# Side-chain swaps in a minibinder for a Roadblock/LAMTOR2 protein

The target is a Roadblock/LAMTOR2 domain-containing protein from a Thorarchaeota archaeon.

Target sequence: MEEERMTYKLAELESILRDLTQKCDLESSAIVTTRGQMVCSSLSLSTTEKAISAMAASIQSIGVRVGKELGAGMPEVIIIDGAEKTVILTGFGSMILIGTAPVNSGIALIKFELVRAVERIKKVLNE

Starting binder: SKELVEYAISILEDVDEPPEELEINFIAAMGAIKRYLESEGPEDEGFKKIYRLLEENFSDDDESRERALEVLRKFLEQQ

Structure prediction before any mutation:
């Protein structure tokens, strides 16, 4: 039973990322830890797996500090609105969900679906 | 490459004491081994055996973590 739960959990996390990627037409998405470790990804982040994981952790940490200093509270979503693509990141517990999307993607839809994906991930991990 | 196996080991060794941290670390290590198997192809029976052994020893306690580490370390020694 416990063995089936752990195998199921990894597969469920991967399924959640695939669903998110399809709904939002993402180029890539990943779940990483706040310690900078890759858990899984829906599309290849290729040779930057360790670097992306570490950078996501750093961005989340700095975002938390900025939010505290400026009275915004805990960040719900951090967005890098770049000229060539958009990076969207949300932290929850010891984990971070990060995604990349083409320029002019529907940010509101992506933000909404990221929050929903986080709730699904929390349910998988809290079984 | 065995770099992902070494990465999985580093994930399991770098675990906090809270039980939910152990579960996340096991899932991340399994993810790394799965990505390794995908990169080496489906015919590498040695690495499929490791993934299966990790699944069989996969629990969110220290004893299961130590068994998983032993399996991975022995695999690397045989390479």

All structures and all effects of sequence changes here are computed predictions, not measurements.

## Helices 1 and 2 and the loop between them

Round 1 makes two swaps in binder helix 2, A28V and K34H. A28 rests against target V39, and K34 forms a salt bridge with target E14. The predicted outcome is a loss of binding, so the starting design remains the parent, the best design so far and the base for the next swap. The variant has no reliable placement on the target. Crowding at V39 and loss of the charge pair are both plausible causes.

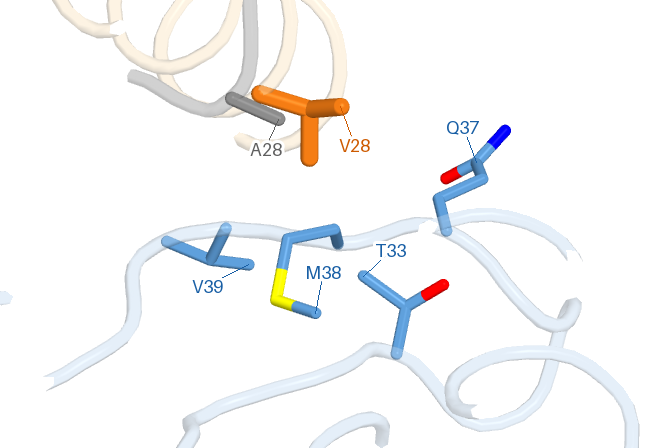
A28V beside target T33, Q37, M38 and V39, with the old side chain gray, the new one orange and target residues blue. In every panel, a dashed line is a polar contact in that particular model; some don't hold up in repeat predictions, and the text doesn't count them.

Round 2 combines Y7N in helix 1 with P18H in the following loop. Y7 hydrogen-bonds to the backbone of target M38 and leans on target K50, while P18 makes no lasting contact. When you put both into the binder, predicted affinity rises, and this becomes the parent. N7 only grazes target E49 and K50, but H18 lies against target R35 and hydrogen-bonds to it, and binder I24 now reaches target V39. The new loop contact may be what helps, though the two swaps share the credit.

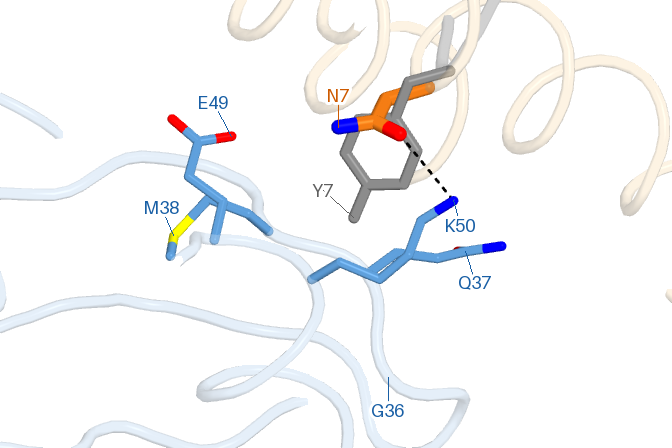
Y7N near target Q37, M38, E49 and K50.

## The target's N-terminal segment and its R35 loop

Round 3 brings L53Y and F58E into helix 3. L53 has no regular partner on the target, and F58 sits against target M6. After these swaps, the computed affinity is higher, and both are carried forward. Y53 stays out of contact. E58 lies along target R5, M6 and T7, with a salt bridge to R5 and hydrogen bonds to the T7 side chain and the M6 and T7 backbone. Binder E21 also pairs with target R35, and binder E55 gains a backbone hydrogen bond with target R5. A carboxylate can accept bonds from exposed backbone amides, which makes F58E the likelier contributor, but it is not tested alone.

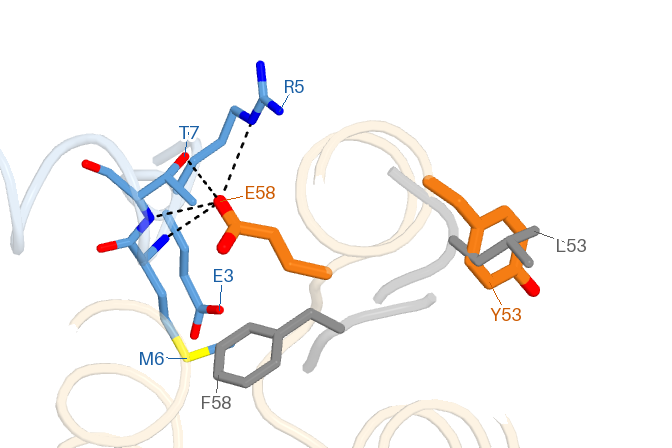
F58E and L53Y, with target E3, R5, M6 and T7.

For round 4, consider M30L in helix 2, where the methionine just brushes target T7 and L10. Relative to the parent, modelled affinity is lowered, so M30 stays. L30 settles against target M6 and T7, while binder D14 loses its hydrogen bond to target Q37. The branched leucine may nudge the binder out of position where a flexible methionine can adapt.

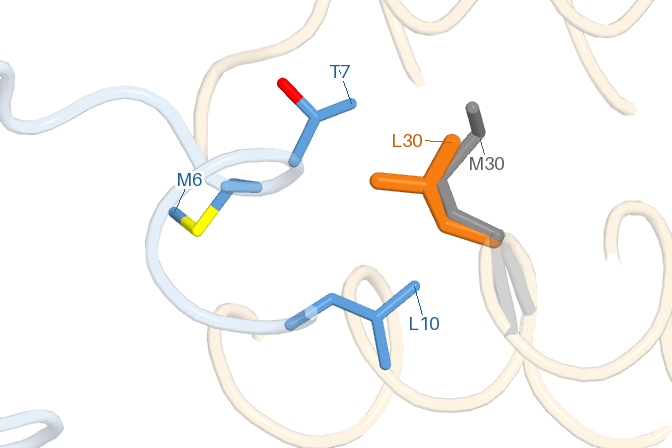
M30L beside target M6, T7 and L10.

Round 5 tries H18W, replacing the loop histidine that hydrogen-bonds to target R35. The affinity prediction shows a large decline from the parent, and the swap is dropped. W18 hardly reaches that arginine, and binder I24 leaves target V39, although the binder's own R35 gains contact with target M38. The indole is probably too bulky to sit where histidine does.

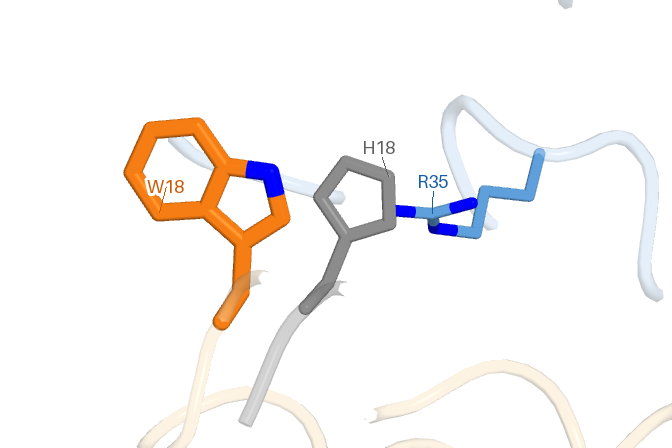
H18W and target R35, with the old binder laid onto the new pose.

Round 6 is E58G, removing the side chain that bonds with target R5, M6 and T7. The variant is predicted to bind worse and is set aside. G58 keeps only a faint contact with target M6. This suggests that the glutamate's polar bonds matter, though glycine may also loosen helix 3.

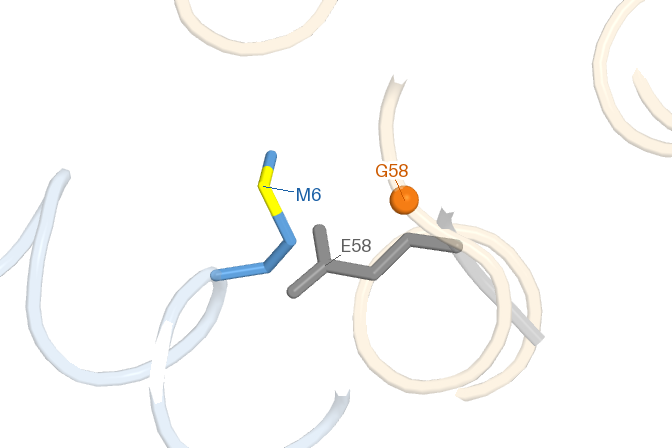
E58G and target M6, with the old binder superimposed on the new pose.

Round 7 shortens a nearby acid with E55D. E55 touches target T7 and has a backbone hydrogen bond with target R5. The computed outcome for engagement is a loss, so E55 stays. D55 forms a salt bridge with target R5 and hydrogen bonds with target T7, but binder E58 gives up its own bridge to R5 and its bond to the T7 backbone, and binder F26 leaves target M6. The two acids appear to compete for the same partners.

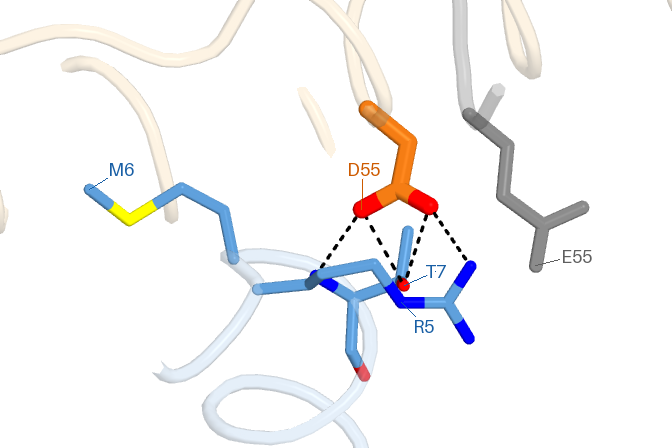
E55D next to target R5, M6 and T7.

Round 8 tests D60G in the loop after helix 3, where the aspartate skims target M6. When you put glycine there, predicted affinity holds, and the parent is kept. G60 skims M6 in the same way, so this side chain seems to add little.

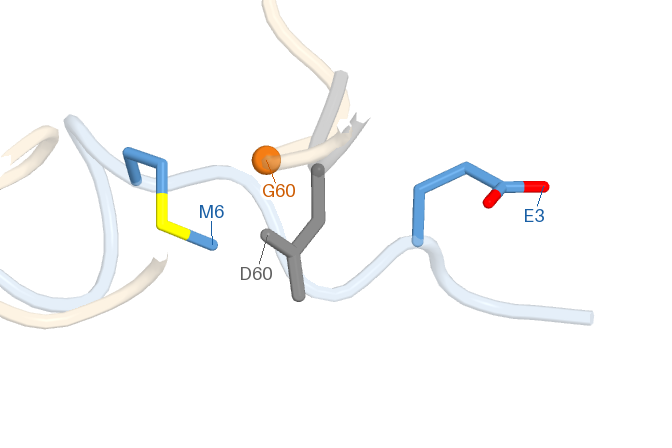
D60G near target E3 and M6.

## Around target R35, E49 and T7

Round 9 pairs R35E with E58M. Binder R35, in helix 2, hydrogen-bonds to the backbone of target V39 and forms a salt bridge with target E49, while E58 holds target R5 through T7. After the two swaps, expected affinity is far lower, and neither is kept. No dependable bound structure emerges. Both swaps remove polar anchors, and this round cannot divide the blame.

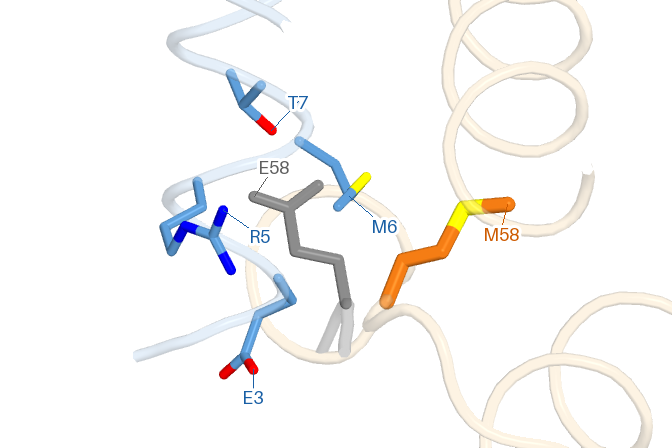
E58M with target E3, R5, M6 and T7.

In round 10, consider L4K in helix 1 with N25Q in helix 2. L4 has a glancing contact with target E49, as N25 does with target Q37. Predicted affinity is lowered relative to the parent, which stays in place. K4 makes no salt bridge with E49, and Q25 only brushes target R35 and Q37. Elsewhere, binder R35 gains contact with target M38, and binder E55 loses its backbone bond with target R5. These small changes do not clearly explain the loss.

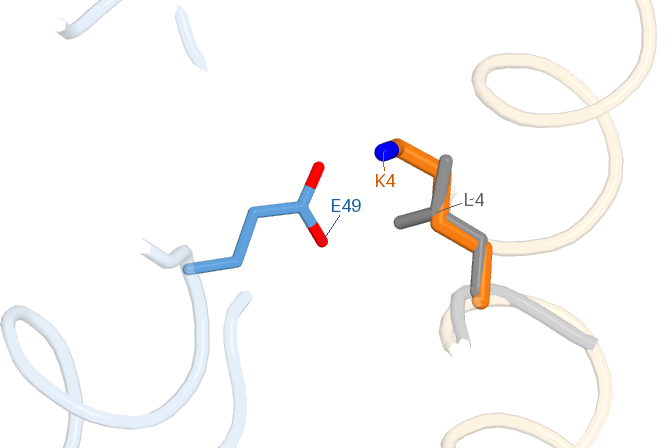
L4K beside target E49.

Round 11 returns to the histidine bonded to target R35, with H18Q. The affinity prediction shows no real departure from the parent, and H18 is retained. Q18 still lies against the arginine, without the hydrogen bond, and binder E17 replaces E21 as that arginine's salt-bridge partner. Taken with the tryptophan result, this suggests that a medium-sized polar side chain matters more than the particular bond.

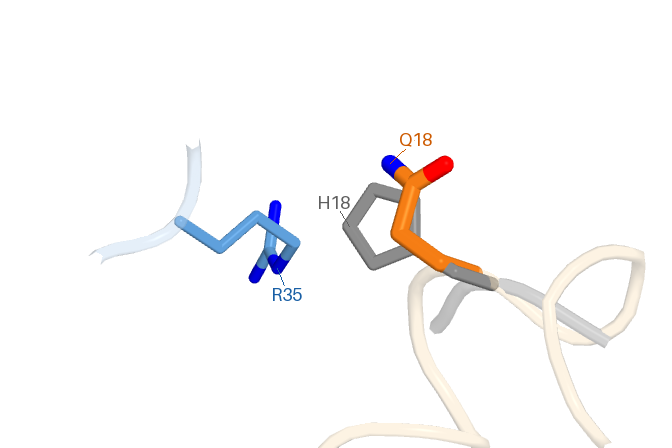
H18Q beside target R35.

Round 12 makes the binder swap R35E alone, replacing the arginine that bonds to target E49 and the target V39 backbone. This variant is expected to bind far worse and is discarded. It cannot be placed on the target with any certainty. Glutamate cannot donate a hydrogen bond to a backbone carbonyl and should repel E49, which probably explains the drop. This swap would be enough to account for round 9, leaving the effect of E58M unknown.

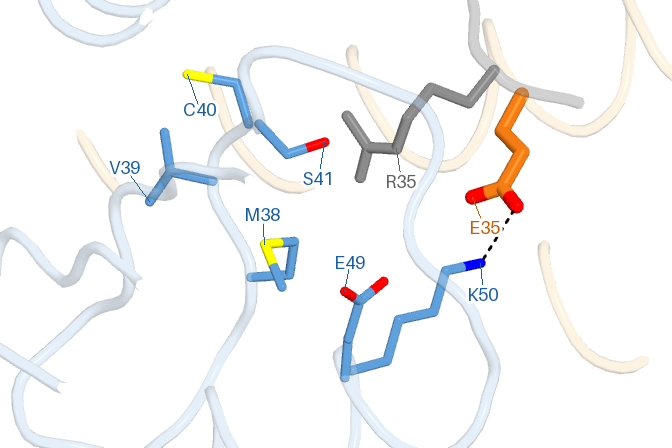
Binder R35E with target M38, V39, C40, S41, E49 and K50.

Round 13 combines E55Q and E58G, changing both helix 3 acids that face target R5 through T7. The modelled outcome is a loss of binding, and the parent stands. Q55 still touches target T7 but lacks the backbone bond with R5, and G58 scarcely meets target M6. E58G alone also loses, so E55Q offers no evident rescue.

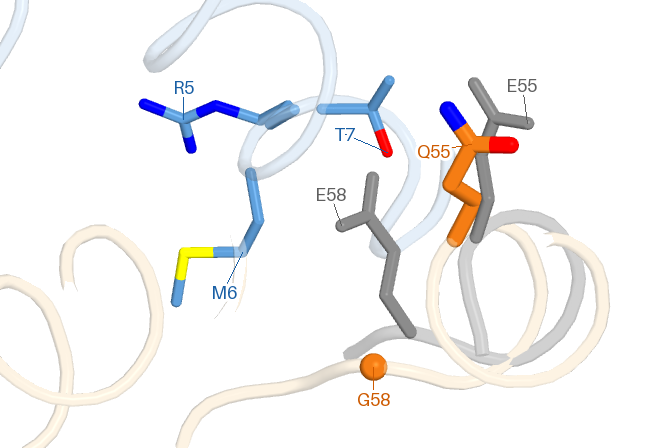
E58G and E55Q alongside target R5, M6 and T7.

Round 14 tries E21M in the loop before helix 2, where E21 forms a salt bridge with target R35. When you put methionine there, computed affinity holds, and the parent keeps E21. M21 rests on target T33 and S94 instead. Binder E23 loses packing against target K9, and binder E58 loses its bridge to target R5 and a hydrogen bond to target T7. The new packing may roughly offset these losses.

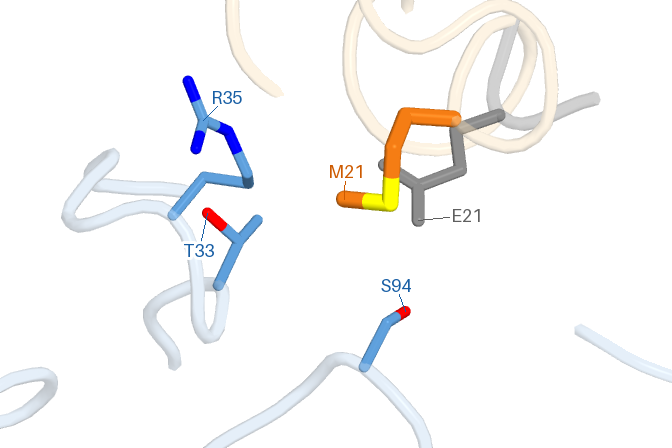
E21M among target T33, R35 and S94.

## Helix 4 and the target-facing sides of helices 2 and 3

Round 15 makes E66L in helix 4, at a position with no consistent target contact. After the swap, predicted affinity is higher, and L66 joins the parent. The leucine does not engage the target either. Binder S10 gains hydrogen bonds with target Q37, binder D14 trades its salt bridge with target R35 for packing, and binder E23 stops packing against target M6 and K9. The effect is presumably indirect, perhaps through how the helices settle together, and the contacts do not establish a cause.

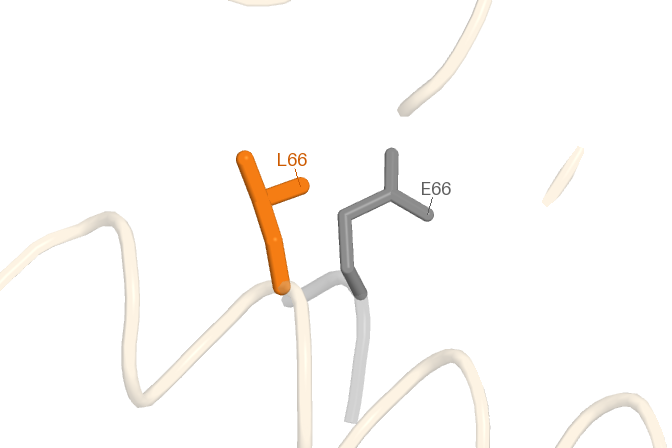
E66L, with the old binder laid onto the new pose and no target residue close enough to draw.

For round 16, consider K34H with R65N. K34 lies against target L10 and pairs with target E14, while R65 in helix 4 sits near the like-charged target K9. Relative to the parent, expected affinity is greatly lowered, and both swaps are dropped. H34 keeps only a hydrogen bond to E14, N65 has no stable contact, and binder S10 lets go of target Q37. Relieving a repulsion ought to help, so suspicion falls on the shorter, mostly neutral histidine. K34H also features in the round 1 loss, but is never isolated.

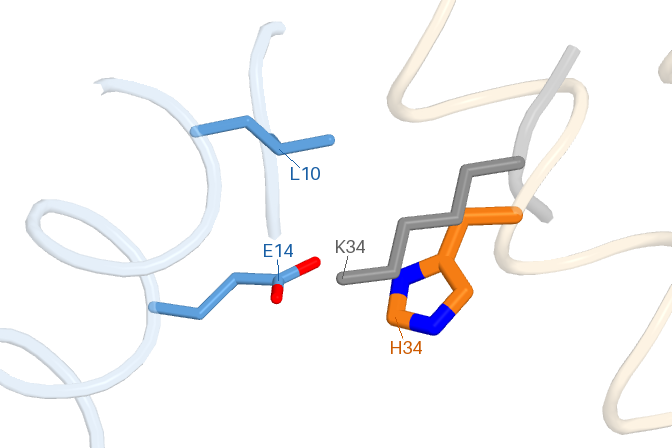
K34H beside target L10 and E14.

Round 17 tests E23L in helix 2. E23 forms a salt bridge with target K9 and touches target L125. The affinity prediction shows an improvement, making this the new parent. L23 nestles against target K9, L125 and E127. Binder R65 is no longer close to K9, though binder S10 loses its backbone bond with target Q37. Leucine probably suits L125 and the hydrocarbon stem of K9, and an exposed salt bridge is often worth little because water competes for both charges.

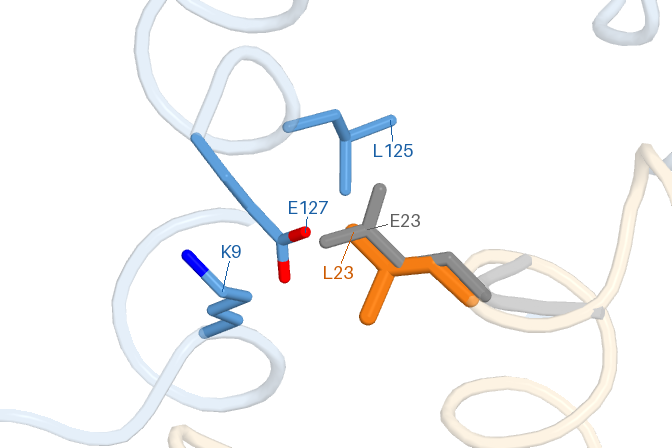
E23L among target K9, L125 and E127.

Round 18 is A28R, at the alanine that sits against target V39. The variant is predicted to bind far worse, so A28 stays. R28 touches V39 and hydrogen-bonds to target Q37, but binder S10 and I11 lose Q37, and binder D14 stops packing against target R35. The long side chain seems to displace helix 1 from its partners. Tight space here would also fit round 1, although valine is not tested alone.

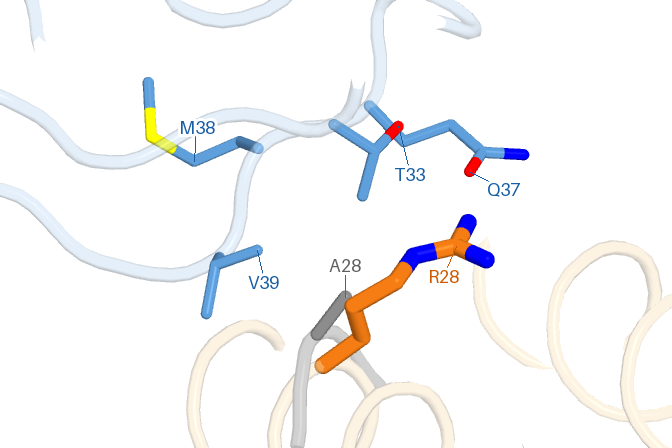
A28R beside target T33, Q37, M38 and V39.

Round 19 repeats E58G on the current parent, where E58 now lies against target Y8 and K9 and hydrogen-bonds to the backbone of target K9 and L10. The predicted outcome is a large loss of binding, and E58 is kept. G58 only grazes target R5 and M6, binder E55 leaves target Y8, and binder L23 and F26 pick up M6. The target's N-terminal segment seems able to shift, with the glutamate holding its backbone in either arrangement.

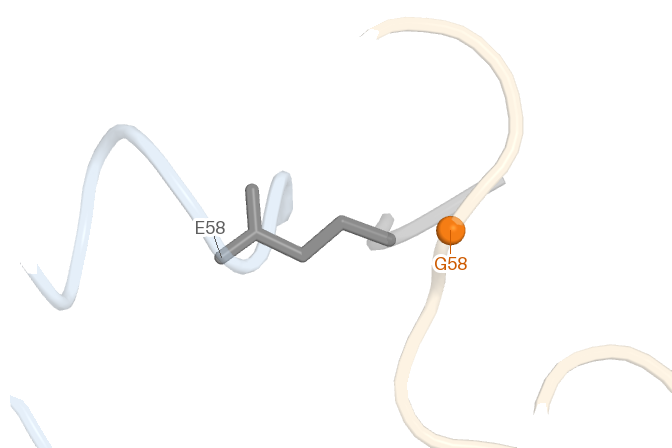
E58G, with the old binder overlaid on the new pose and no target residue near enough to draw.

## What the target wants from a binder

The best design is the round 17 parent, carrying Y7N, P18H, E23L, L53Y, F58E and E66L. It is predicted to bind far better than the start, with a confidently modelled interface.

Final binder: SKELVENAISILEDVDEHPEELLINFIAAMGAIKRYLESEGPEDEGFKKIYRYLEENESDDDESRLRALEVLRKFLEQQ

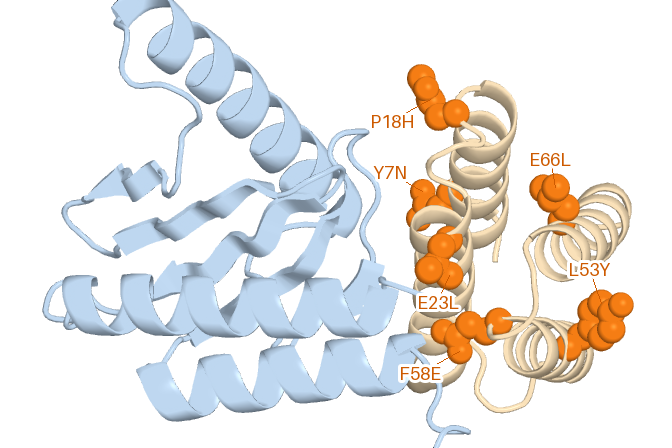
The whole final complex, with the target pale blue, the binder pale orange and side chains that differ from the start as orange spheres.

The predictions favor a nonpolar face on binder helix 2. L23 covers target K9 and L125, I24 and I27 together cover target V39, M95 and L10, and a small A28 fits against V39. Long positive side chains follow on that helix. Binder R35 bonds to target E49 and the V39 backbone, and K34 pairs with target E14, though the evidence for needing lysine is less direct.

Around that face, the predictions favor glutamate at binder position 58 to hold the target's N-terminal backbone, glutamate over aspartate at 55, and histidine or glutamine at 18 against target R35. Binder S10, I11 and D14 should stay within reach of target Q37. Leucine is favored at 66 despite lying off the interface, while 21 tolerates methionine and 60 tolerates glycine.

They disfavor an acid at binder position 35, glycine at 58, leucine at 30, and very bulky side chains at 18 or 28. They also argue against judging a swap by its own new contacts, since D55, L30 and R28 each gain some while other binder residues lose theirs, and predicted affinity falls each time.